Nanobody design against an Aeromonas DUF4377 domain-containing protein

A loop valine, surrounded by hydrophobic side chains of the starting nanobody, marks this site on the DUF4377 domain-containing protein from Aeromonas. All structures and binding outcomes here are computed, not measured.

Target sequence: MKAPMLLCSALLLSACQSTPATETLYIQDKLADCVGVAPMKCMQVRSQPGESWTLFYQQIEGFTFEPGFRYQLEVRTEQLTDVPADASSVRYQLIKVVSKEAAR

Starting nanobody: QVQLVESGGGVVQPGRSLRLSCAASGFTIEYDNTGWYRQAPGKQRELVASIYSVGGQTYYADSVKGRFTISRDNSKNTMYLQMNSLKPEDTAVYYCAKYYISPSGDIYYVWGQGTQVTVSS

A model of the two together, with the target as the first chain:
Amino acid sequence: MKAPMLLCSALLLSACQSTPATETLYIQDKLADCVGVAPMKCMQVRSQPGESWTLFYQQIEGFTFEPGFRYQLEVRTEQLTDVPADASSVRYQLIKVVSKEAAR
Amino acid sequence: QVQLVESGGGVVQPGRSLRLSCAASGFTIEYDNTGWYRQAPGKQRELVASIYSVGGQTYYADSVKGRFTISRDNSKNTMYLQMNSLKPEDTAVYYCAKYYISPSGDIYYVWGQGTQVTVSS
Repeated sequence: MKAPMLLCSALLLSACQSTPATETLYIQDKLADCVGVAPMKCMQVRSQPGESWTLFYQQIEGFTFEPGFRYQLEVRTEQLTDVPADASSVRYQLIKVVSKEAAR
Repeated sequence: QVQLVESGGGVVQPGRSLRLSCAASGFTIEYDNTGWYRQAPGKQRELVASIYSVGGQTYYADSVKGRFTISRDNSKNTMYLQMNSLKPEDTAVYYCAKYYISPSGDIYYVWGQGTQVTVSS
């Protein structure tokens, strides 16, 4: 029979990447030296266990970092409206703390 | 819509104090990096003090350490700069700003309109 299949699929896949996405972040137990507008300290993050830690310059709304704990977080991202969109600029929002483990 | 509105500037004698306020709207100051900048006539805008929301870290330019204190009241969505022992060289337009540091390390600012501080006899 008839199938209006191609137009719907193309619109869903190619049209919008501004929708919020969720992801897992792992947070290291201590801040590391980084440079923002001045020397400061950044959270260290990774997307999967076993990956190297990387500096995280952004903030996570709803999350208060405590030194001495490793975290697994579920976060949501959304496009920032107060910076140029071409900077891949997203705001991170905490959905939940999946785990919080004291570091030795 | 993001806005920052400075207040509290004025003309004062050397050795006196002023407190600047930065009322923020359209974003939550607790979860953003914010700071105070100043620009004297003929000079580039320079960082005076910053508060980084992770851990409440603060930074002060050497020229103001021990004299200026940055703070915020999250319940009022407002940042402050307490300026003590003012000197003529502190004369400038003072701006508050929020800033976003991208994953690539680029810095984007949203500025207030500025408030004049003049320190003279």

Numbering is sequential along each chain, with no antibody scheme. The valine is target Val37, met by binder Leu47, Tyr99, Ile107 and Tyr109. CDR2 lies against target Met40 and Lys41, while CDR3 reaches the loops around target Tyr57 and Asp82. Each candidate mutates the incumbent, the best binder so far, and is compared with it.

The first candidate is p.Gln57Leu/p.Ile107Val. Binder Gln57 rests against target Lys41 and hydrogen-bonds to its backbone, while Ile107 touches target Val37. Predicted binding stays about level, and the incumbent remains. Leu57 loses the bond but touches target Met40 and Lys41, and Val107 still reaches the valine. Added packing may offset the lost bond.

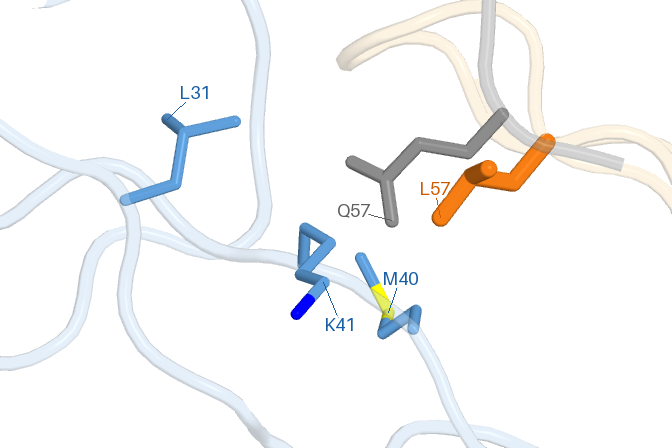
The p.Gln57Leu site, with the old side chain gray, the new one orange, and target Leu31, Met40 and Lys41 blue. Only one of the repeated predictions is pictured each time, with dashes for its possible hydrogen bonds; the discussion ignores those that don't recur across predictions.

In p.Tyr99Arg/p.Val110Tyr, the outgoing tyrosine lies against target Val37 and the valine grazes target Asp82. The pair seems to diminish predicted affinity greatly. No reliable binding arrangement emerges, so contacts cannot explain the loss, though a charge beside a hydrophobic patch could be costly.

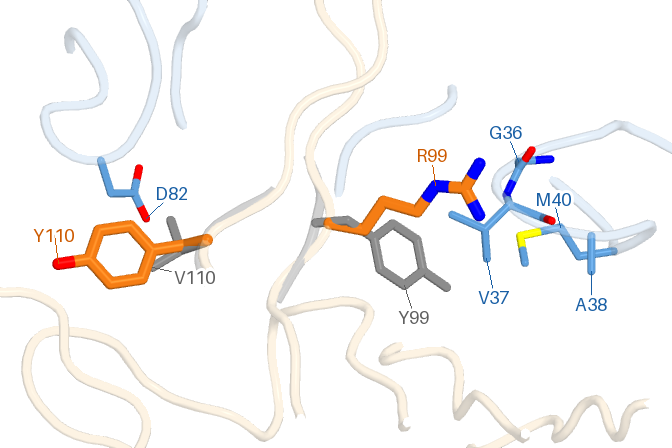
The p.Tyr99Arg/p.Val110Tyr candidate laid onto the incumbent's pose, with target Val37, Met40 and Asp82.

Candidate p.Asn33Ile/p.Tyr109Leu replaces an asparagine that scarcely reaches target Tyr57 and a tyrosine against target Val37. The modelled interface is plausibly less stable. Ile33 finds target Met40, but Leu109 has no lasting contact, and binder Tyr100 leaves target Gln58 and Ser89. Thinner cover around the valine may contribute.

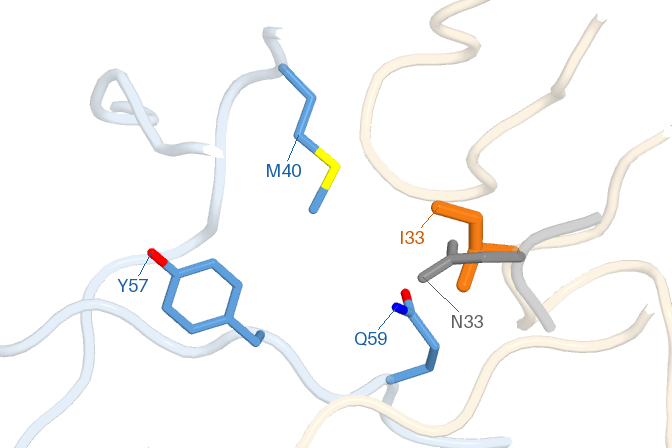
The p.Asn33Ile site, with target Met40, Tyr57 and Gln59.

With p.Tyr100Trp/p.Tyr108Leu, two CDR3 rings change: Tyr100 touches target Gln58, Leu80 and Ser89, and Tyr108 touches target Pro84 and Ala87. The binder's hold is expected to loosen. Trp100 now meets target Val83 and Ser89, while Leu108 moves to target Ala85. Flat rings often sit well against proline, so losing that pairing may matter.

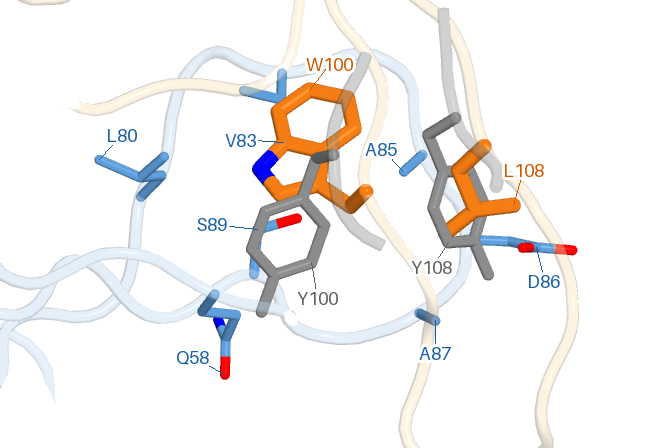
The p.Tyr100Trp/p.Tyr108Leu sites, with target Leu80, Val83, Ala85 and Ser89.

Candidate p.Tyr99Asn/p.Tyr108Phe alters the tyrosine on target Val37 and the one on target Pro84 and Ala87. With both applied, predicted binding stays roughly flat, and neither is kept. Both replacements retain those partners, although binder Tyr100 loses target Gln58. This suggests that neither the hydroxyl at 108 nor the ring at 99 is essential.

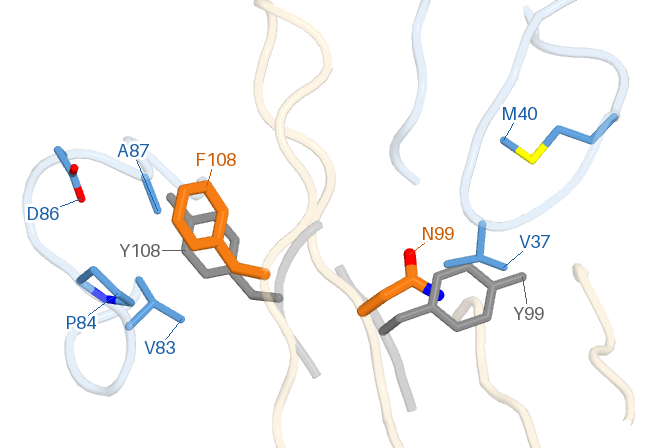
The p.Tyr99Asn/p.Tyr108Phe sites, with target Val37, Pro84 and Ala87.

In p.Tyr31Asn/p.Gly56Ser, the CDR1 tyrosine leans on target Glu61, and the CDR2 glycine has no regular partner. Predicted binding rises, making this the incumbent. Asn31 hydrogen-bonds to target Glu61 and, through its backbone, to target Gln59, while Ser56 stays unengaged. Binder Tyr52 gains packing on target Tyr57 and a bond to its backbone. A neutral amide probably suits the glutamate better than a bulky ring does, although the mutations are not tested separately.

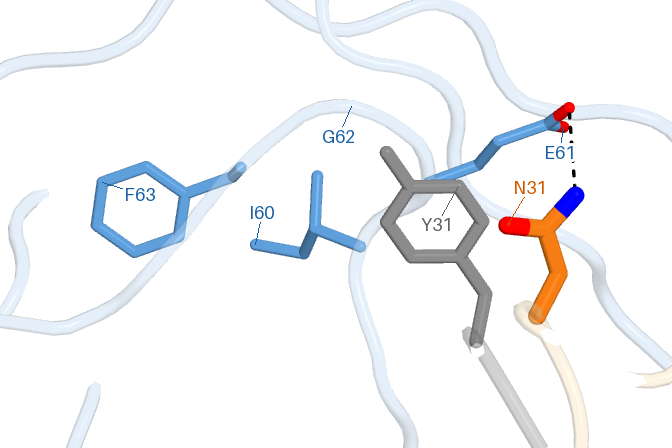
The p.Tyr31Asn site, with target Ile60, Glu61 and Phe63.

Candidate p.Val54Pro/p.Gly55Leu changes a CDR2 valine touching target Met43 and Gln59 and a glycine without steady contact. It seems to enhance predicted affinity and becomes the incumbent. Pro54 keeps target Gln59, and Leu55 only brushes target Leu31 and Phe65. Binder Tyr100 gains a hydrogen bond to the backbone of target Val90, while binder Asn31 loses its backbone bond. Adding proline and removing glycine may stiffen the loop in a useful shape.

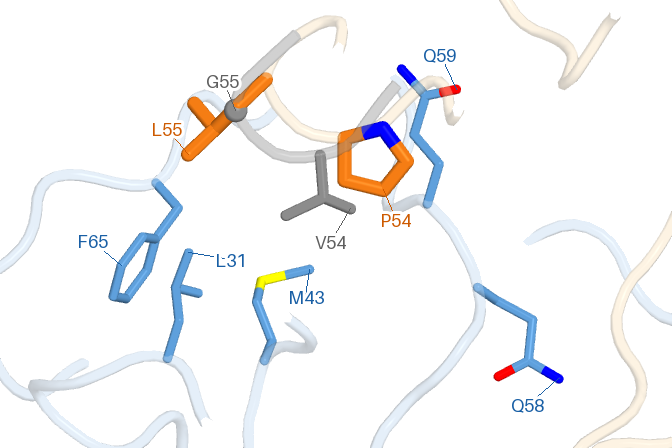
The p.Val54Pro/p.Gly55Leu sites, with target Leu31, Met43, Gln59 and Phe65.

Next comes p.Ile101Val/p.Gly105Ile. Ile101 contacts target Met40 and Tyr57 and bonds through its backbone to target Gln58, while Gly105 skims that same tyrosine. The modelled interface is plausibly less stable. Val101 keeps the bond but trades target Met40 for Gly36. Ile105 settles against target Tyr57 as binder Tyr52 loses its contacts there, suggesting that new packing comes at the expense of a better interaction.

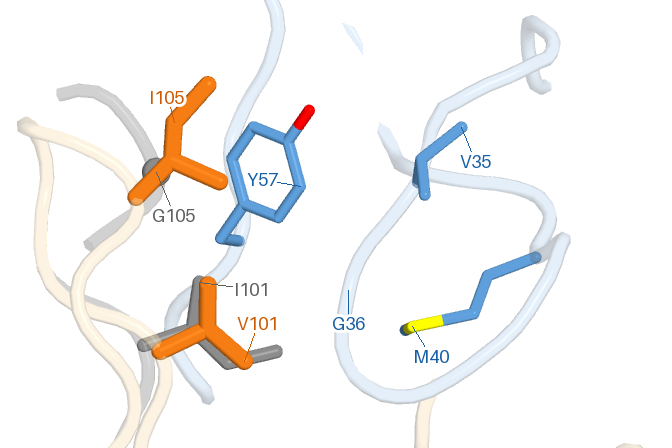
The p.Ile101Val/p.Gly105Ile sites, with target Gly36, Met40 and Tyr57.

Candidate p.Asn31Tyr/p.Tyr52Trp replaces the asparagine beside target Glu61 and the tyrosine that touches target Met40 and Tyr57 and bonds to the latter's backbone. The binder's hold is predicted to loosen. Tyr31 touches target Glu61 and Gly62, Trp52 keeps only target Met40, and binder Ser53 loses its bond to target Gln59. Tryptophan's missing hydroxyl may contribute, as may the returning bulk at 31.

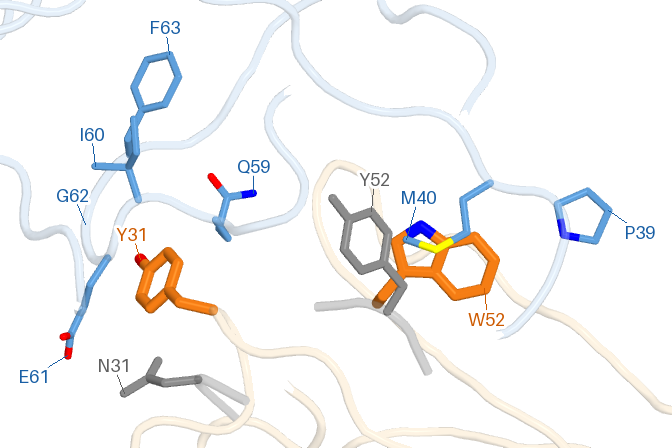
The p.Asn31Tyr/p.Tyr52Trp sites, with target Met40, Gln59, Glu61 and Gly62.

In p.Asn31Asp/p.Tyr108Thr, the asparagine again starts against target Glu61, and the tyrosine against target Pro84 and Ala87. With these mutations, computed binding goes down sharply. The partners persist, but Asp31 puts a negative charge near the glutamate. Repulsion is a likely cause, and threonine also offers less surface than a ring.

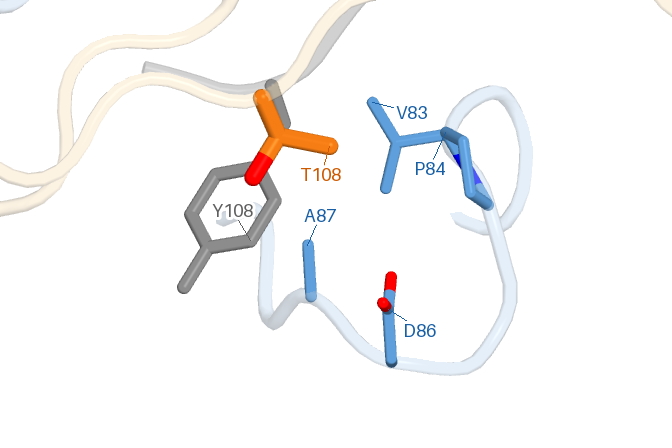
The p.Tyr108Thr site, with target Val83, Pro84 and Ala87.

Candidate p.Gln57Asp/p.Tyr59Phe changes the glutamine bonded to the backbone of target Lys41 and the tyrosine over target Ala38 and Pro39. Predicted binding drops steeply. Despite its opposite charge, Asp57 hardly reaches the lysine, and Phe59 keeps only the alanine. Leucine at 57 also lacks the bond yet appears tolerated, so lost packing or an unpaired charge is the likelier explanation.

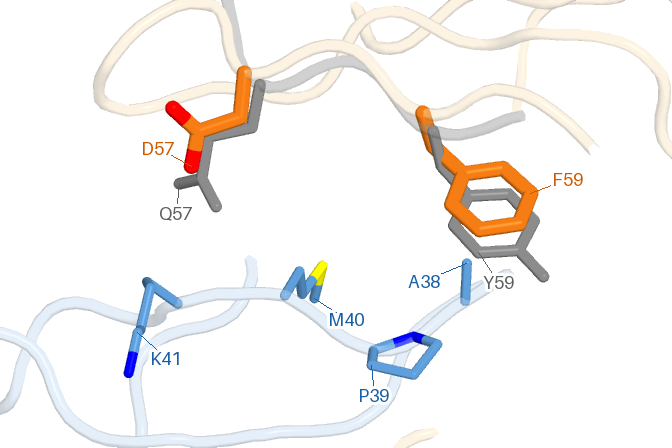
The p.Gln57Asp/p.Tyr59Phe sites, with target Ala38, Pro39 and Lys41.

Before p.Ser53Arg/p.Tyr100Arg, Ser53 hydrogen-bonds to target Gln59, and Tyr100 contacts target Leu80, Val83 and Ser89 while bonding to the target backbone at Ser88 and Val90. The pair seems to diminish predicted affinity. Arg53 bonds to the backbone of target Phe63, but Arg100 makes only glancing contact. The binder shifts, and its Tyr52 leaves target Tyr57. The long, charged side chains may not fit the earlier arrangement.

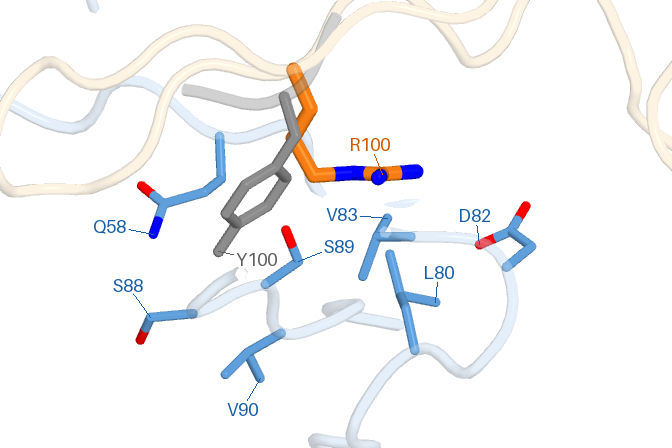
The p.Tyr100Arg site, with target Leu80, Val83, Ser89 and Val90.

Candidate p.Ser53Ala/p.Ser102Thr replaces the serine bonded to target Gln59 and another that lightly touches target Tyr57, Gln58 and Ala87. The modelled interface is plausibly more stable, and this becomes the incumbent. Ala53 rests on target Gln59 without the bond, Thr102 remains peripheral, and binder Tyr100 regains target Gln58. These small contact changes do not clearly explain the gain.

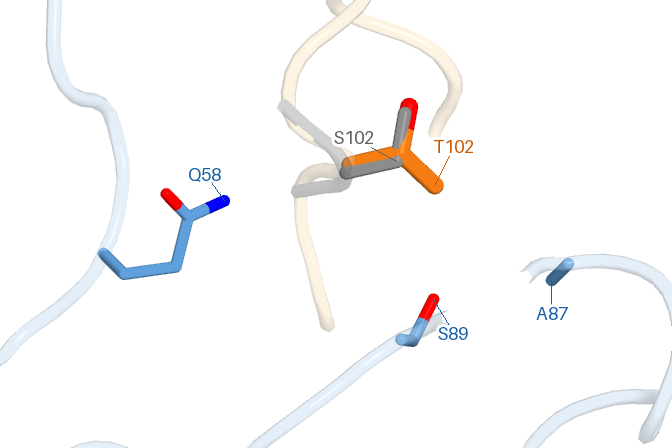
The p.Ser102Thr site, with target Gln58, Ala87 and Ser89.

In p.Tyr52Arg/p.Ile107Pro, the outgoing tyrosine bridges target Met40 and Tyr57, and the isoleucine covers target Gly36 and Val37. With both mutations present, the hold is expected to loosen greatly. The binder cannot be placed reliably. Charge at a packed position or a proline distorting CDR3 could be responsible.

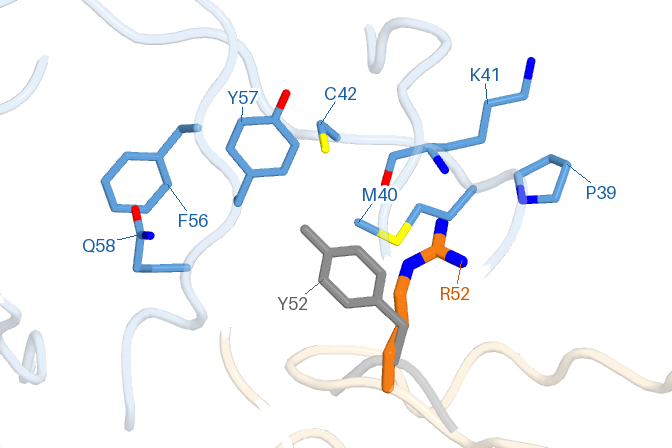
The p.Tyr52Arg mutation laid onto the incumbent's pose, with target Met40, Phe56 and Tyr57.

Candidate p.Tyr99Leu/p.Thr102Val changes the tyrosine on target Val37 and the threonine grazing target Tyr57, Gln58 and Ser89. Predicted binding goes far down, leaving no dependable complex to inspect. Since asparagine appears tolerated at 99, ring loss alone is an unlikely cause. Leucine's shape or the missing hydroxyl at 102 might disturb the loop.

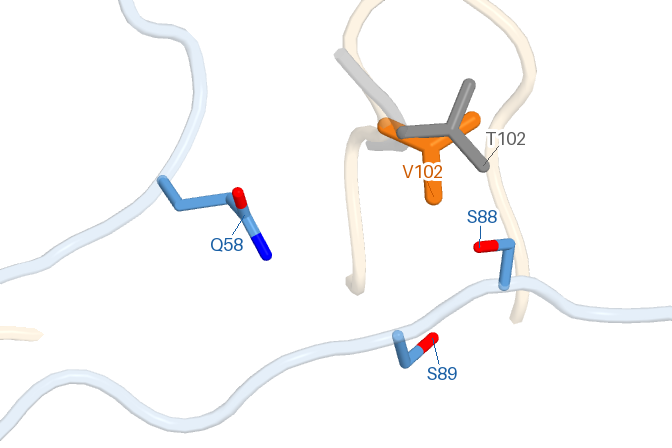
The p.Thr102Val site, with target Gln58, Ser88 and Ser89.

With p.Ser50Pro/p.Pro54Ala, CDR2 exchanges a serine just reaching target Val37 and the proline against target Gln59. Computed binding drops. Pro50 packs against the valine and Ala54 keeps the glutamine, but binder Tyr52 moves from target Tyr57 to Val37 and Ala38, and binder Ile101 loses target Met40. Relocating the proline probably reshapes CDR2 unfavorably.

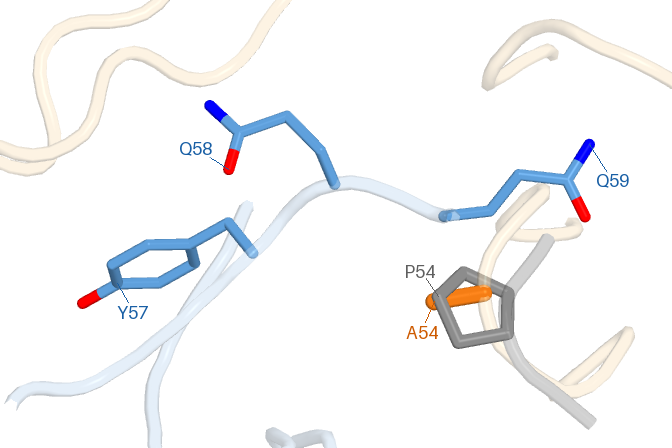
The p.Pro54Ala site, with target Tyr57, Gln58 and Gln59.

Candidate p.Asn31Gln/p.Tyr100Val replaces the asparagine on target Glu61 and the tyrosine that touches target Gln58, Leu80, Val83 and Ser89 and bonds to target Val90. It seems to leave predicted affinity about intact, and the incumbent stays. Gln31 keeps the glutamate, and Val100 keeps target Leu80 and Val83. That hydrophobic contact may suffice, unless glutamine is masking a loss.

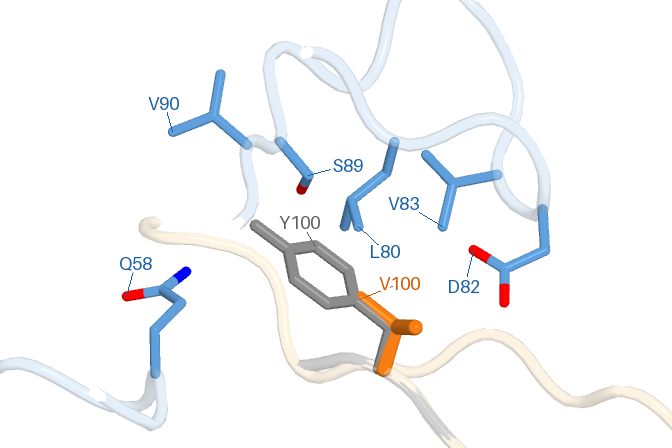
The p.Tyr100Val site, with target Gln58, Leu80, Val83 and Ser89.

The best design overall carries p.Tyr31Asn/p.Ser53Ala/p.Val54Pro/p.Gly55Leu/p.Gly56Ser/p.Ser102Thr. It is predicted to bind far better than the starting nanobody, with a confidently modelled interface.

Final sequence: QVQLVESGGGVVQPGRSLRLSCAASGFTIENDNTGWYRQAPGKQRELVASIYAPLSQTYYADSVKGRFTISRDNSKNTMYLQMNSLKPEDTAVYYCAKYYITPSGDIYYVWGQGTQVTVSS

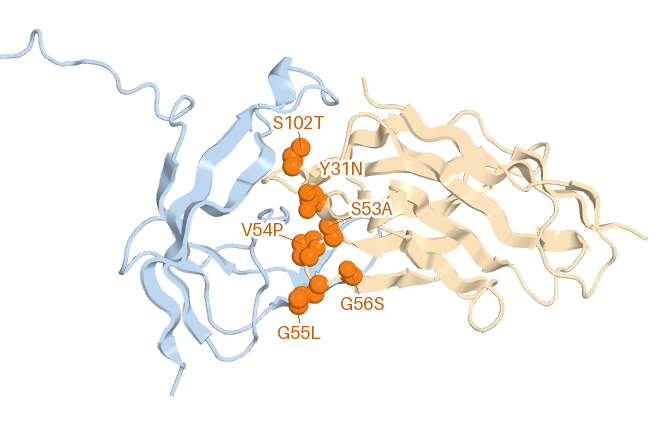
The whole final complex, with the target pale blue, the binder pale orange and side chains that differ from the start as orange spheres.

The predictions favor a binder that surrounds target Val37 with Leu47, Tyr99, Ile107 and Tyr109, and sets its Tyr52 and Ile101 against target Met40 and Tyr57. The bond from binder Tyr52 to the backbone of target Tyr57 looks worth protecting, since several candidates with weaker predicted binding lose it. Binder Gln57 and Tyr59 extend the interface over target Lys41 and Ala38. Binder Lys98 forms a salt bridge with target Asp82 but also lies near target Arg91, and its value is untested.

On the binder, they also favor a neutral amide at 31 facing target Glu61, compact alanine and proline at 53 and 54 against target Gln59, hydrophobic contact from 100 to target Leu80 and Val83, and an aromatic ring at 108 against target Pro84. They disfavor candidates with aspartate at 31 or 57, arginine at 52, 53, 99 or 100, tryptophan at 52 or 100, proline at 50 or 107, or leucine at 99 together with valine at 102. Every mutation comes with a partner, so each single-position preference remains an inference.